Researcher: The target is an IS982 family transposase from unclassified Hydrotalea.

Target sequence: MHNIKTNFDKIVEVLKDILGEAVNEKGNFKRRGVVPRFSDIEVMALSFTAECLSIDSEHYLFSKLTSEYAVEFENIIGRRQYNDRRKFLFEKTE

Starting nanobody: QVQLVESGGGLVQAGGSLRLSCAASGRILRILLDGWFRQAQGKEREFVATIITRGGTTYYTNSVKGRFTISRDDATNTVYLQMNSLKPEDTAIYYCAALVVLSSGKNQGKLVSYYWGQGTQVTVSS

This is the structural model for those sequences.
């Protein structure tokens, strides 16, 4: 049984502490356009959560989010958008 | 049980250099990020530098950019802070911190926890 919400929340708190000077109050680095529903901090935290839980499949991750964590992740973005933003934020990640 | 142990602190003259090390030990599956923080006497602890283990992306507080470099050795789970061009205002206790994946052994087998070292004193004389 994966503990996605618990790990996600812990990592969000850590990232806000560490990156608070680099992100705005909504958890985003400087950007143009519409403020995203799912912040940059949240994208990073979800990626770290998947790594922590050894969830290698983004399809599986999003299946769990939508089926078991829908209330906790009501602000979630689409899987493709998540993948694109994750790669942009980490630059050296697969 | 995870233990972070800092070393490399000491007394140095302004303009000098020091290299801090922080070795992580215990039943660690993975370190997700490492950070260095510092606390000068009478002040709150402040962020200095962090490194994200996957990809190696680094972040620094403005006052140390260009002078301090964070790095890590993945094989030994050791994080370093190379401090160059030291100034008296860099005087503080330096703490390492790590976001760690642990094996807890139950159905959820893995947990994320945040750990701090004991601190190492850095004193920069004018």
């Amino acid at each position: 049984m994966h503990n996605i919400k618990t790990n996600f929340d812990k990592i969000v708190e850590v990232l806000k502490d560490i990156l608070g000077e680099a992100v705005n109050e909504k958890g985003n680095f400087k950007r143009r356009g519409v403020v995203p529903r799912f912040s940059d901090i949240e994208v990073m935290a979800l990626s770290f959560t998947a790594e922590c839980l050894s969830i290698d499949s983004e399809h599986y991750l999003f299946s769990k989010l939508t089926s078991e964590y829908a209330v906790e992740f009501e602000n979630i973005i689409g899987r493709r958008q998540y993948n694109d933003r994750r790669k942009f934020l980490f630059e050296k990640t697969e | 049980q995870v233990q972070l142990v800092e070393s490399g602190g000491g007394l140095v003259q302004a303009g000098g250099s020091l290299r801090l090390s922080c070795a992580a030990s215990g039943r660690i599956l993975r370190i997700l990020l490492d950070g260095w923080f510092r606390q000068a006497q009478g002040k709150e602890r402040e962020f200095v530098a962090t490194i994200i283990t996957r990809g190696g992306t680094t972040y620094y507080t403005n006052s140390v950019k260009g002078r301090f470099t964070i790095s890590r050795d993945d094989a030994t789970n050791t994080v370093y802070l190379q401090m160059n061009s030291l100034k008296p205002e860099d005087t503080a206790i330096y703490y390492c911190a790590a976001l760690v994946v642990l094996s807890s052994g139950k159905n959820q087998g893995k947990l994320v926890s945040y750990y701090w070292g004991q601190g190492t004193q850095v004193t920069v004389s004018s």

Modeller: All structures and binding outcomes here are computational estimates, and none has been measured.

Researcher: What does R30I+L32I do to the starting template?

Modeller: Computed binding goes down. In CDR1, R30 forms a salt bridge and a hydrogen bond with target E51, while L32 rests against target F48 and E51. The variant has no reliably predicted pose, so losing the charge pair is only a plausible cause.

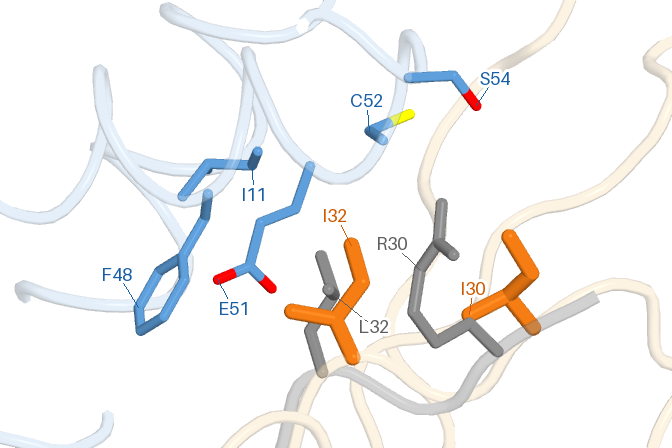
R30I+L32I near target F48, E51 and C52, with old side chains gray, new ones orange and target residues blue. Here and below, any dashes link polar atoms that lie close in one sampled model; only those that persist from model to model count as bonds in the text.

Researcher: And T57A+Q108S?

Modeller: The modelled interaction gets much stronger, and this becomes the template. In CDR2, T57 only grazes target L89 and F90, whereas A57 packs against F90 and E91. Binder G56 and A57 gain backbone-to-backbone hydrogen bonds with target F90, as G55 does with target K92. In CDR3, S108 gives up a contact with target H2. Alanine may let the backbones approach, though neither mutation is tested alone.

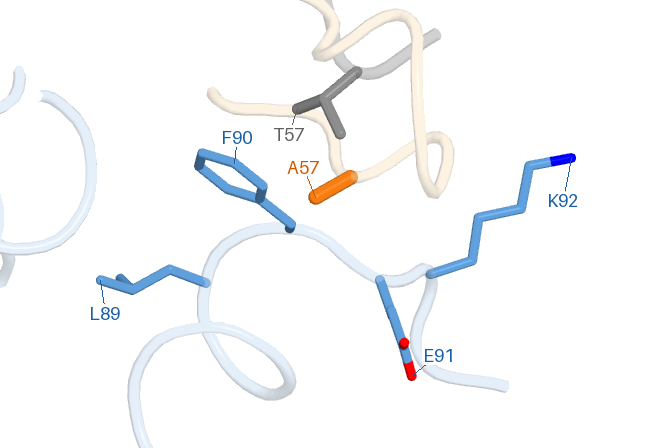
T57A beside target L89, F90, E91 and K92.

Researcher: What about G55Y+L99T?

Modeller: It comes out far behind in the prediction. Y55 reaches target R86 and F90, but the backbone bonds from binder positions 55 and 56 disappear. In CDR3, the smaller, polar T99 keeps target V14 and loses F48. Either mutation could be responsible.

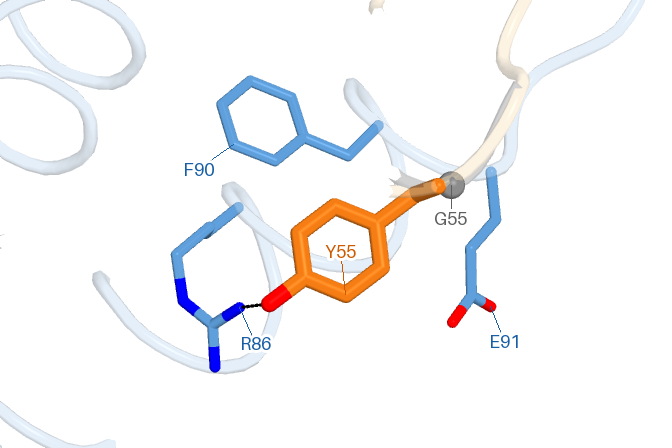
G55Y with target R86, F90 and E91.

Researcher: How does G55S fare alone?

Modeller: It is predicted to be very harmful. S55 hydrogen-bonds to the backbone of target F90, but the three backbone-to-backbone bonds of binder residues 55 to 57 are lost. With serine and tyrosine both accompanied by disruption, the loop probably depends on glycine's conformational freedom.

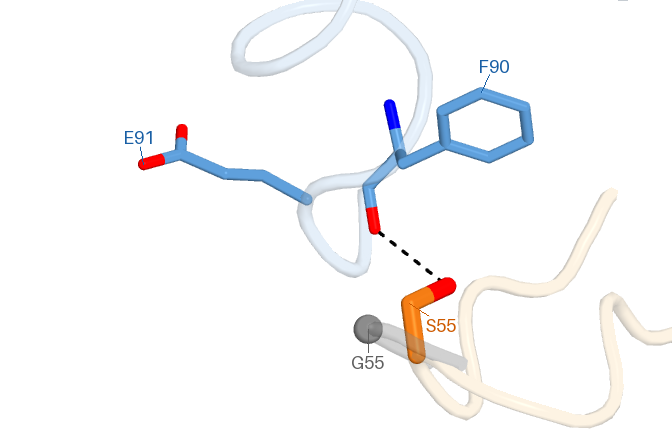
G55S next to target F90 and E91.

Researcher: What happens with L99F+K110L?

Modeller: Computed binding hardly moves, so the template stays. F99 keeps target V14 and exchanges F48 for I11 and L15. L110 replaces lysine's hydrogen bond to target S54 with packing against N7 and C52. The gains and losses may cancel.

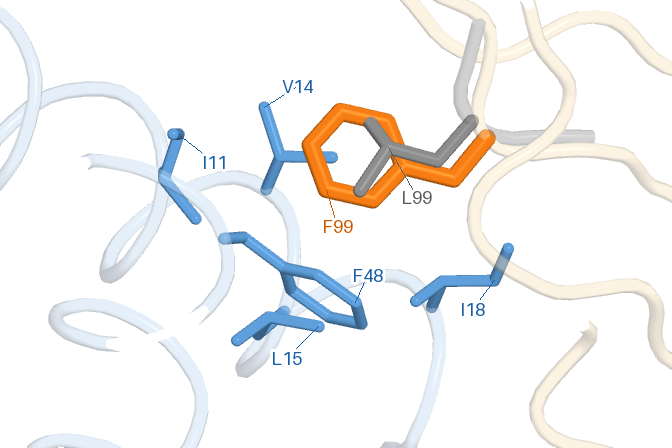
L99F among target I11, V14, L15, I18 and F48.

Researcher: And L32W+Y59V?

Modeller: That pair is expected to hurt. The larger W32 adds target I11 and C52 and a hydrogen bond to E51. In CDR2, V59 still touches target F29 but lacks the hydroxyl that bonds to the backbone of target L89. Binder K110 also loses its bond to target S54. These losses may outweigh the extra packing.

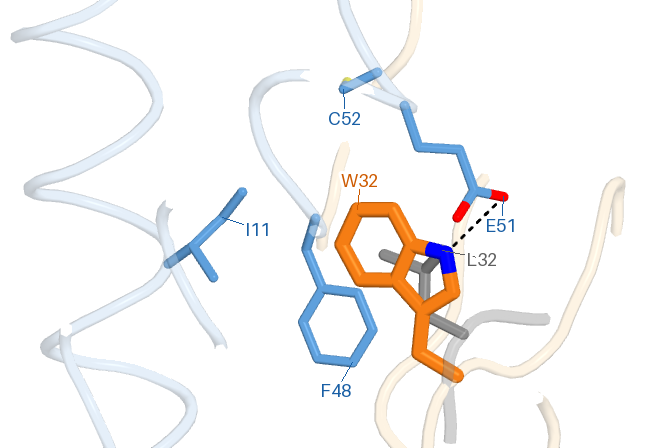
L32W with target I11, F48, E51 and C52.

Researcher: What does K106R do?

Modeller: It is predicted to be harmless, with no gain to carry forward. Neither lysine nor arginine holds a lasting contact with the target from this CDR3 position.

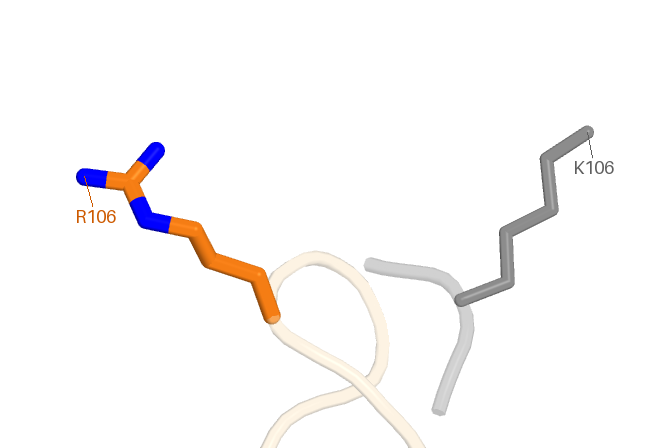
K106R, with the old binder overlaid on the new pose and no target residue near enough to draw.

Researcher: How about L99M?

Modeller: The prediction is level with the template, which keeps leucine. Flexible methionine retains target V14 and F48 and also reaches I11 and L15. Touching more of this hydrophobic patch apparently adds little.

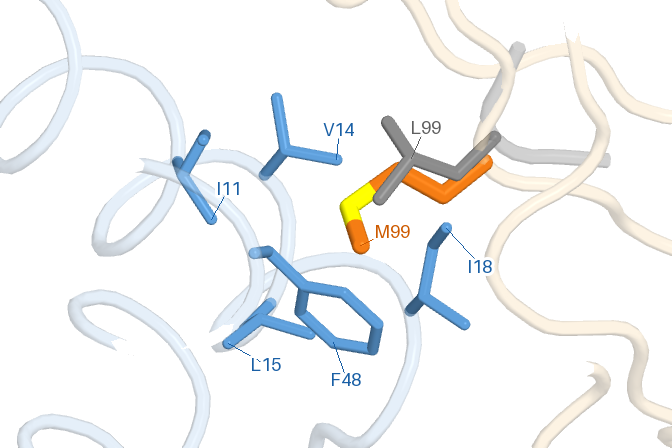
L99M among target I11, V14, L15, I18 and F48.

Researcher: And I52K+G56H?

Modeller: The modelled interaction gets weaker. In CDR2, K52 keeps isoleucine's contacts with target F48 and F90 and adds a salt bridge to E51, while H56 loses glycine's backbone bond to target F90. The pose shifts, and binder R30 loses its own bridge to E51, so the new charge pair seems merely to replace an old one.

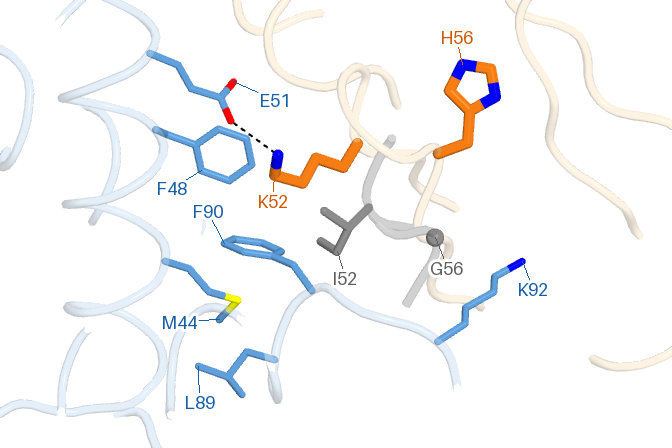
I52K+G56H near target M44, F48, E51 and F90.

Researcher: What comes of K110T?

Modeller: Computed binding goes up, making this the template. T110 gives up the hydrogen bond to target S54 and lies against target K10. Its CDR3 neighbours G109 and L111 gain backbone hydrogen bonds to target N7, and L111 meets target C52. The shorter, uncharged side chain may let the loop settle against the helix.

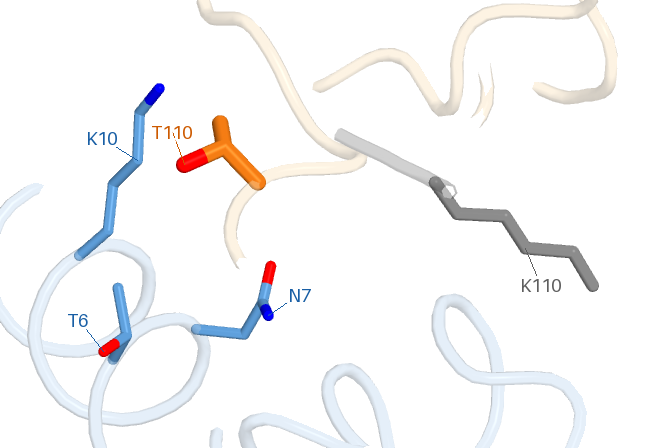
K110T by target T6, N7 and K10, with the old binder overlaid on the new pose.

Researcher: What about L33V?

Modeller: It comes out ahead in the prediction and is carried forward. In CDR1, leucine touches target I18, while valine touches both I18 and F48. Framework F47 gains target L19, G20 and E21, although some contacts go, including binder A57's backbone bond to target F90. A compact hydrophobic residue may seat this face better.

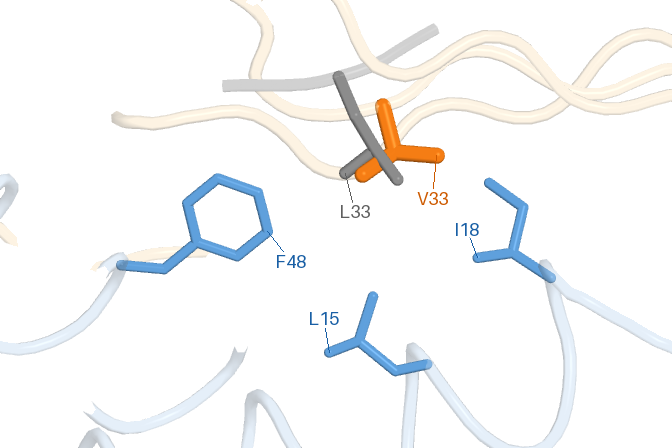
L33V beside target L15, I18 and F48.

Researcher: And T110Y?

Modeller: Computed binding drops sharply. T110 only brushes target N7 in this template. Y110 leans on target C52, and binder V101 loses its contact there. Since leucine at 110 also reaches C52 in a neutral variant, the trouble may be the bulky, rigid ring.

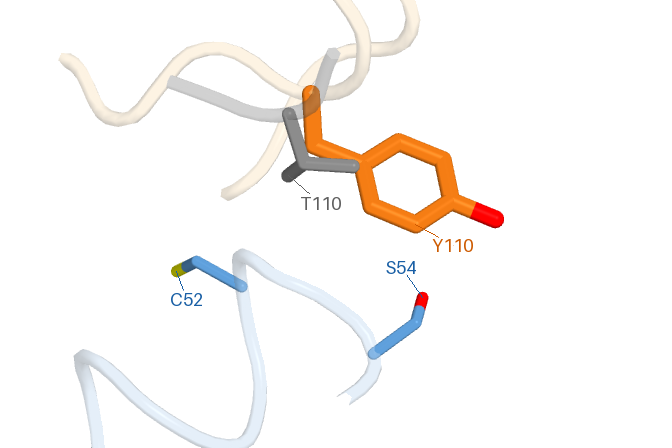
T110Y near target C52 and S54.

Researcher: How does L32F+V112D do?

Modeller: It is predicted to be harmful. F32 keeps target F48 and adds E51 and C52, but D112 in CDR3 loses valine's packing against target K10 and I11. A carboxylate suits that nonpolar contact poorly, making it the likelier cause, though the two mutations are not separated.

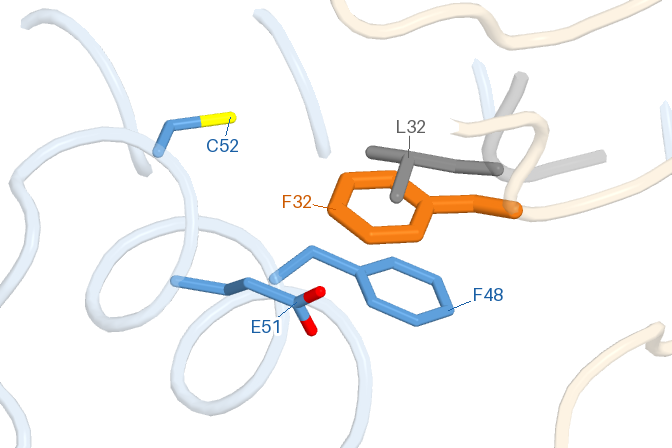
L32F with target F48, E51 and C52.

Researcher: What does G109N change?

Modeller: The modelled interaction is about as strong as before, and glycine stays. Neither residue keeps a stable hold on the target here, so this CDR3 glycine seems more replaceable than G55.

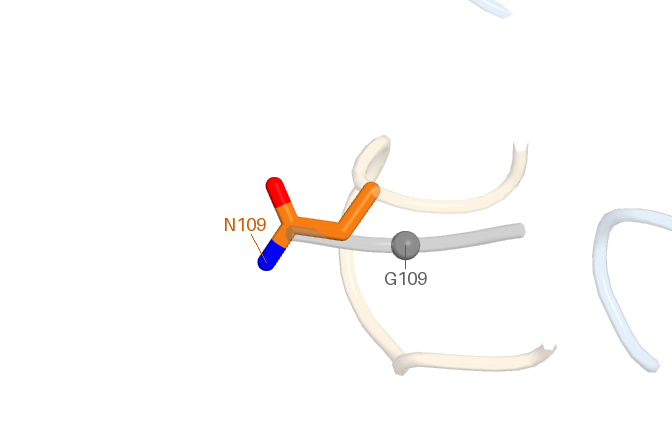
G109N, with no target residue close enough to show.

Researcher: And V33D+Y114T?

Modeller: This variant falls behind in the prediction. D33 loses target F48 and puts a charge beside hydrophobic I18. In CDR3, Y114 covers target V14, D17 and I18 and hydrogen-bonds to D17, whereas the short T114 scarcely reaches them. Both mutations plausibly cost something. Binder G55 and G56 regain backbone bonds that the template no longer has, but that does not compensate.

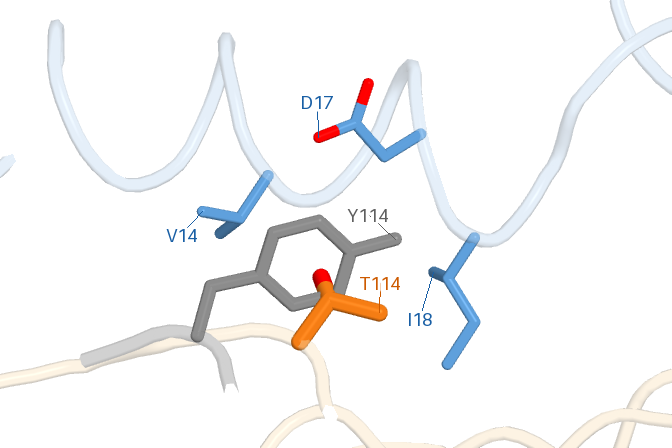
Y114T beside target V14, D17 and I18.

Researcher: What about T58S+L111M?

Modeller: Computed binding is essentially unchanged, and neither is kept. Position 58 in CDR2 has no persistent contact either way. Where L111 skims target N7, M111 bonds to it through the backbone and touches target C52, with no evident benefit.

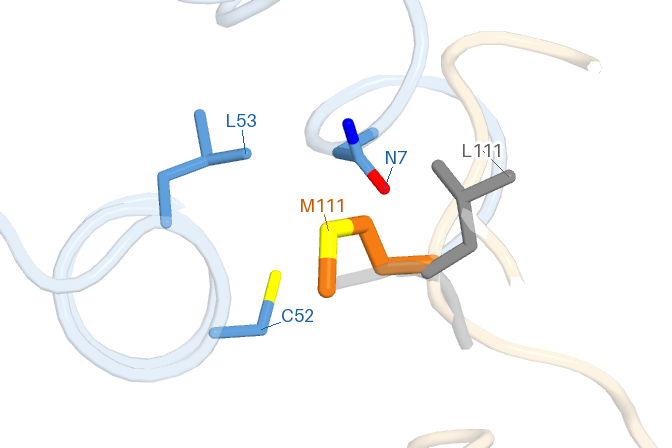
L111M near target N7, C52 and L53.

Researcher: And V101D?

Modeller: It is expected neither to help nor to hurt, so the template stands. D101 in CDR3 touches target C52 just as valine does, and binder L111 gains packing against target N7. The contacts don't explain why a charge is tolerated here.

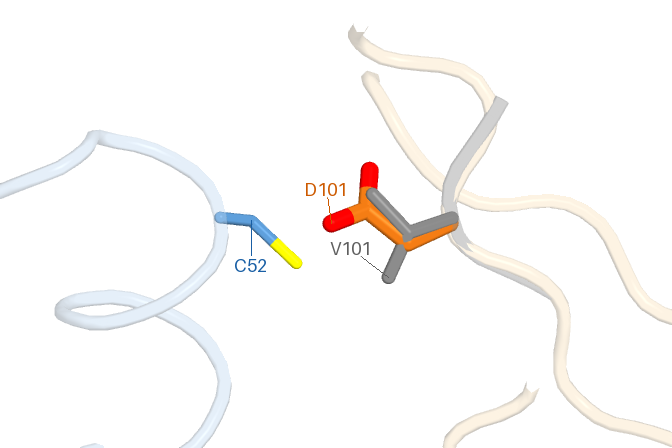
V101D next to target C52.

Researcher: Which design is best overall?

Modeller: The one carrying L33V+T57A+Q108S+K110T, with far stronger predicted binding than the start and a confidently modelled interface.

Final sequence: QVQLVESGGGLVQAGGSLRLSCAASGRILRILVDGWFRQAQGKEREFVATIITRGGATYYTNSVKGRFTISRDDATNTVYLQMNSLKPEDTAIYYCAALVVLSSGKNSGTLVSYYWGQGTQVTVSS

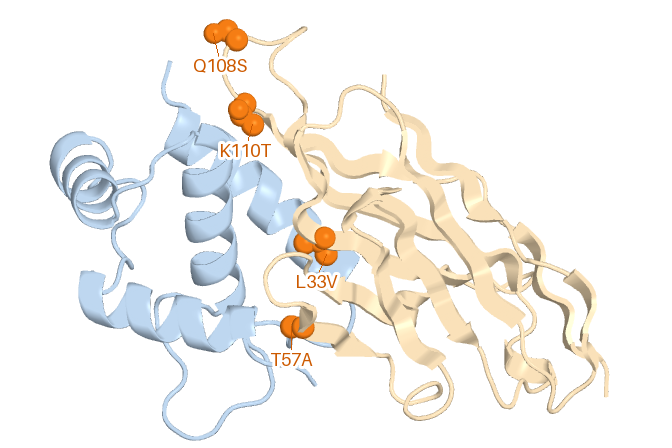
The whole final complex, with the target pale blue, the binder pale orange and side chains that differ from the start as orange spheres.

Researcher: What does this target want from a binder?

Modeller: The predictions favor hydrophobic cover for its helices. Binder L32 and V33 meet target F48, V33 and F37 meet I18, and I52 meets M44 and F90. From CDR3, L99 and Y114 cover target V14, and V112 covers K10 and I11. Binder aromatics F47 and Y59 lie against target L19 and the adjoining loop. Polar partners complete the site: binder R30 with target E51, R45 and Y114 with D17, R54 with S47, and T61 and N62 with E21.

They also favor compact residues in the binder's loops: valine at 33, glycine at 55, threonine at 110 and, on evidence from paired mutations only, glycine at 56 and alanine at 57. They argue against replacing G55 or putting tyrosine at 110 and, less certainly, against aspartate at 33 or 112 and removing R30, Y59 or Y114. Larger side chains at 32 and 99 add contacts, but no variant carrying them improves computed binding.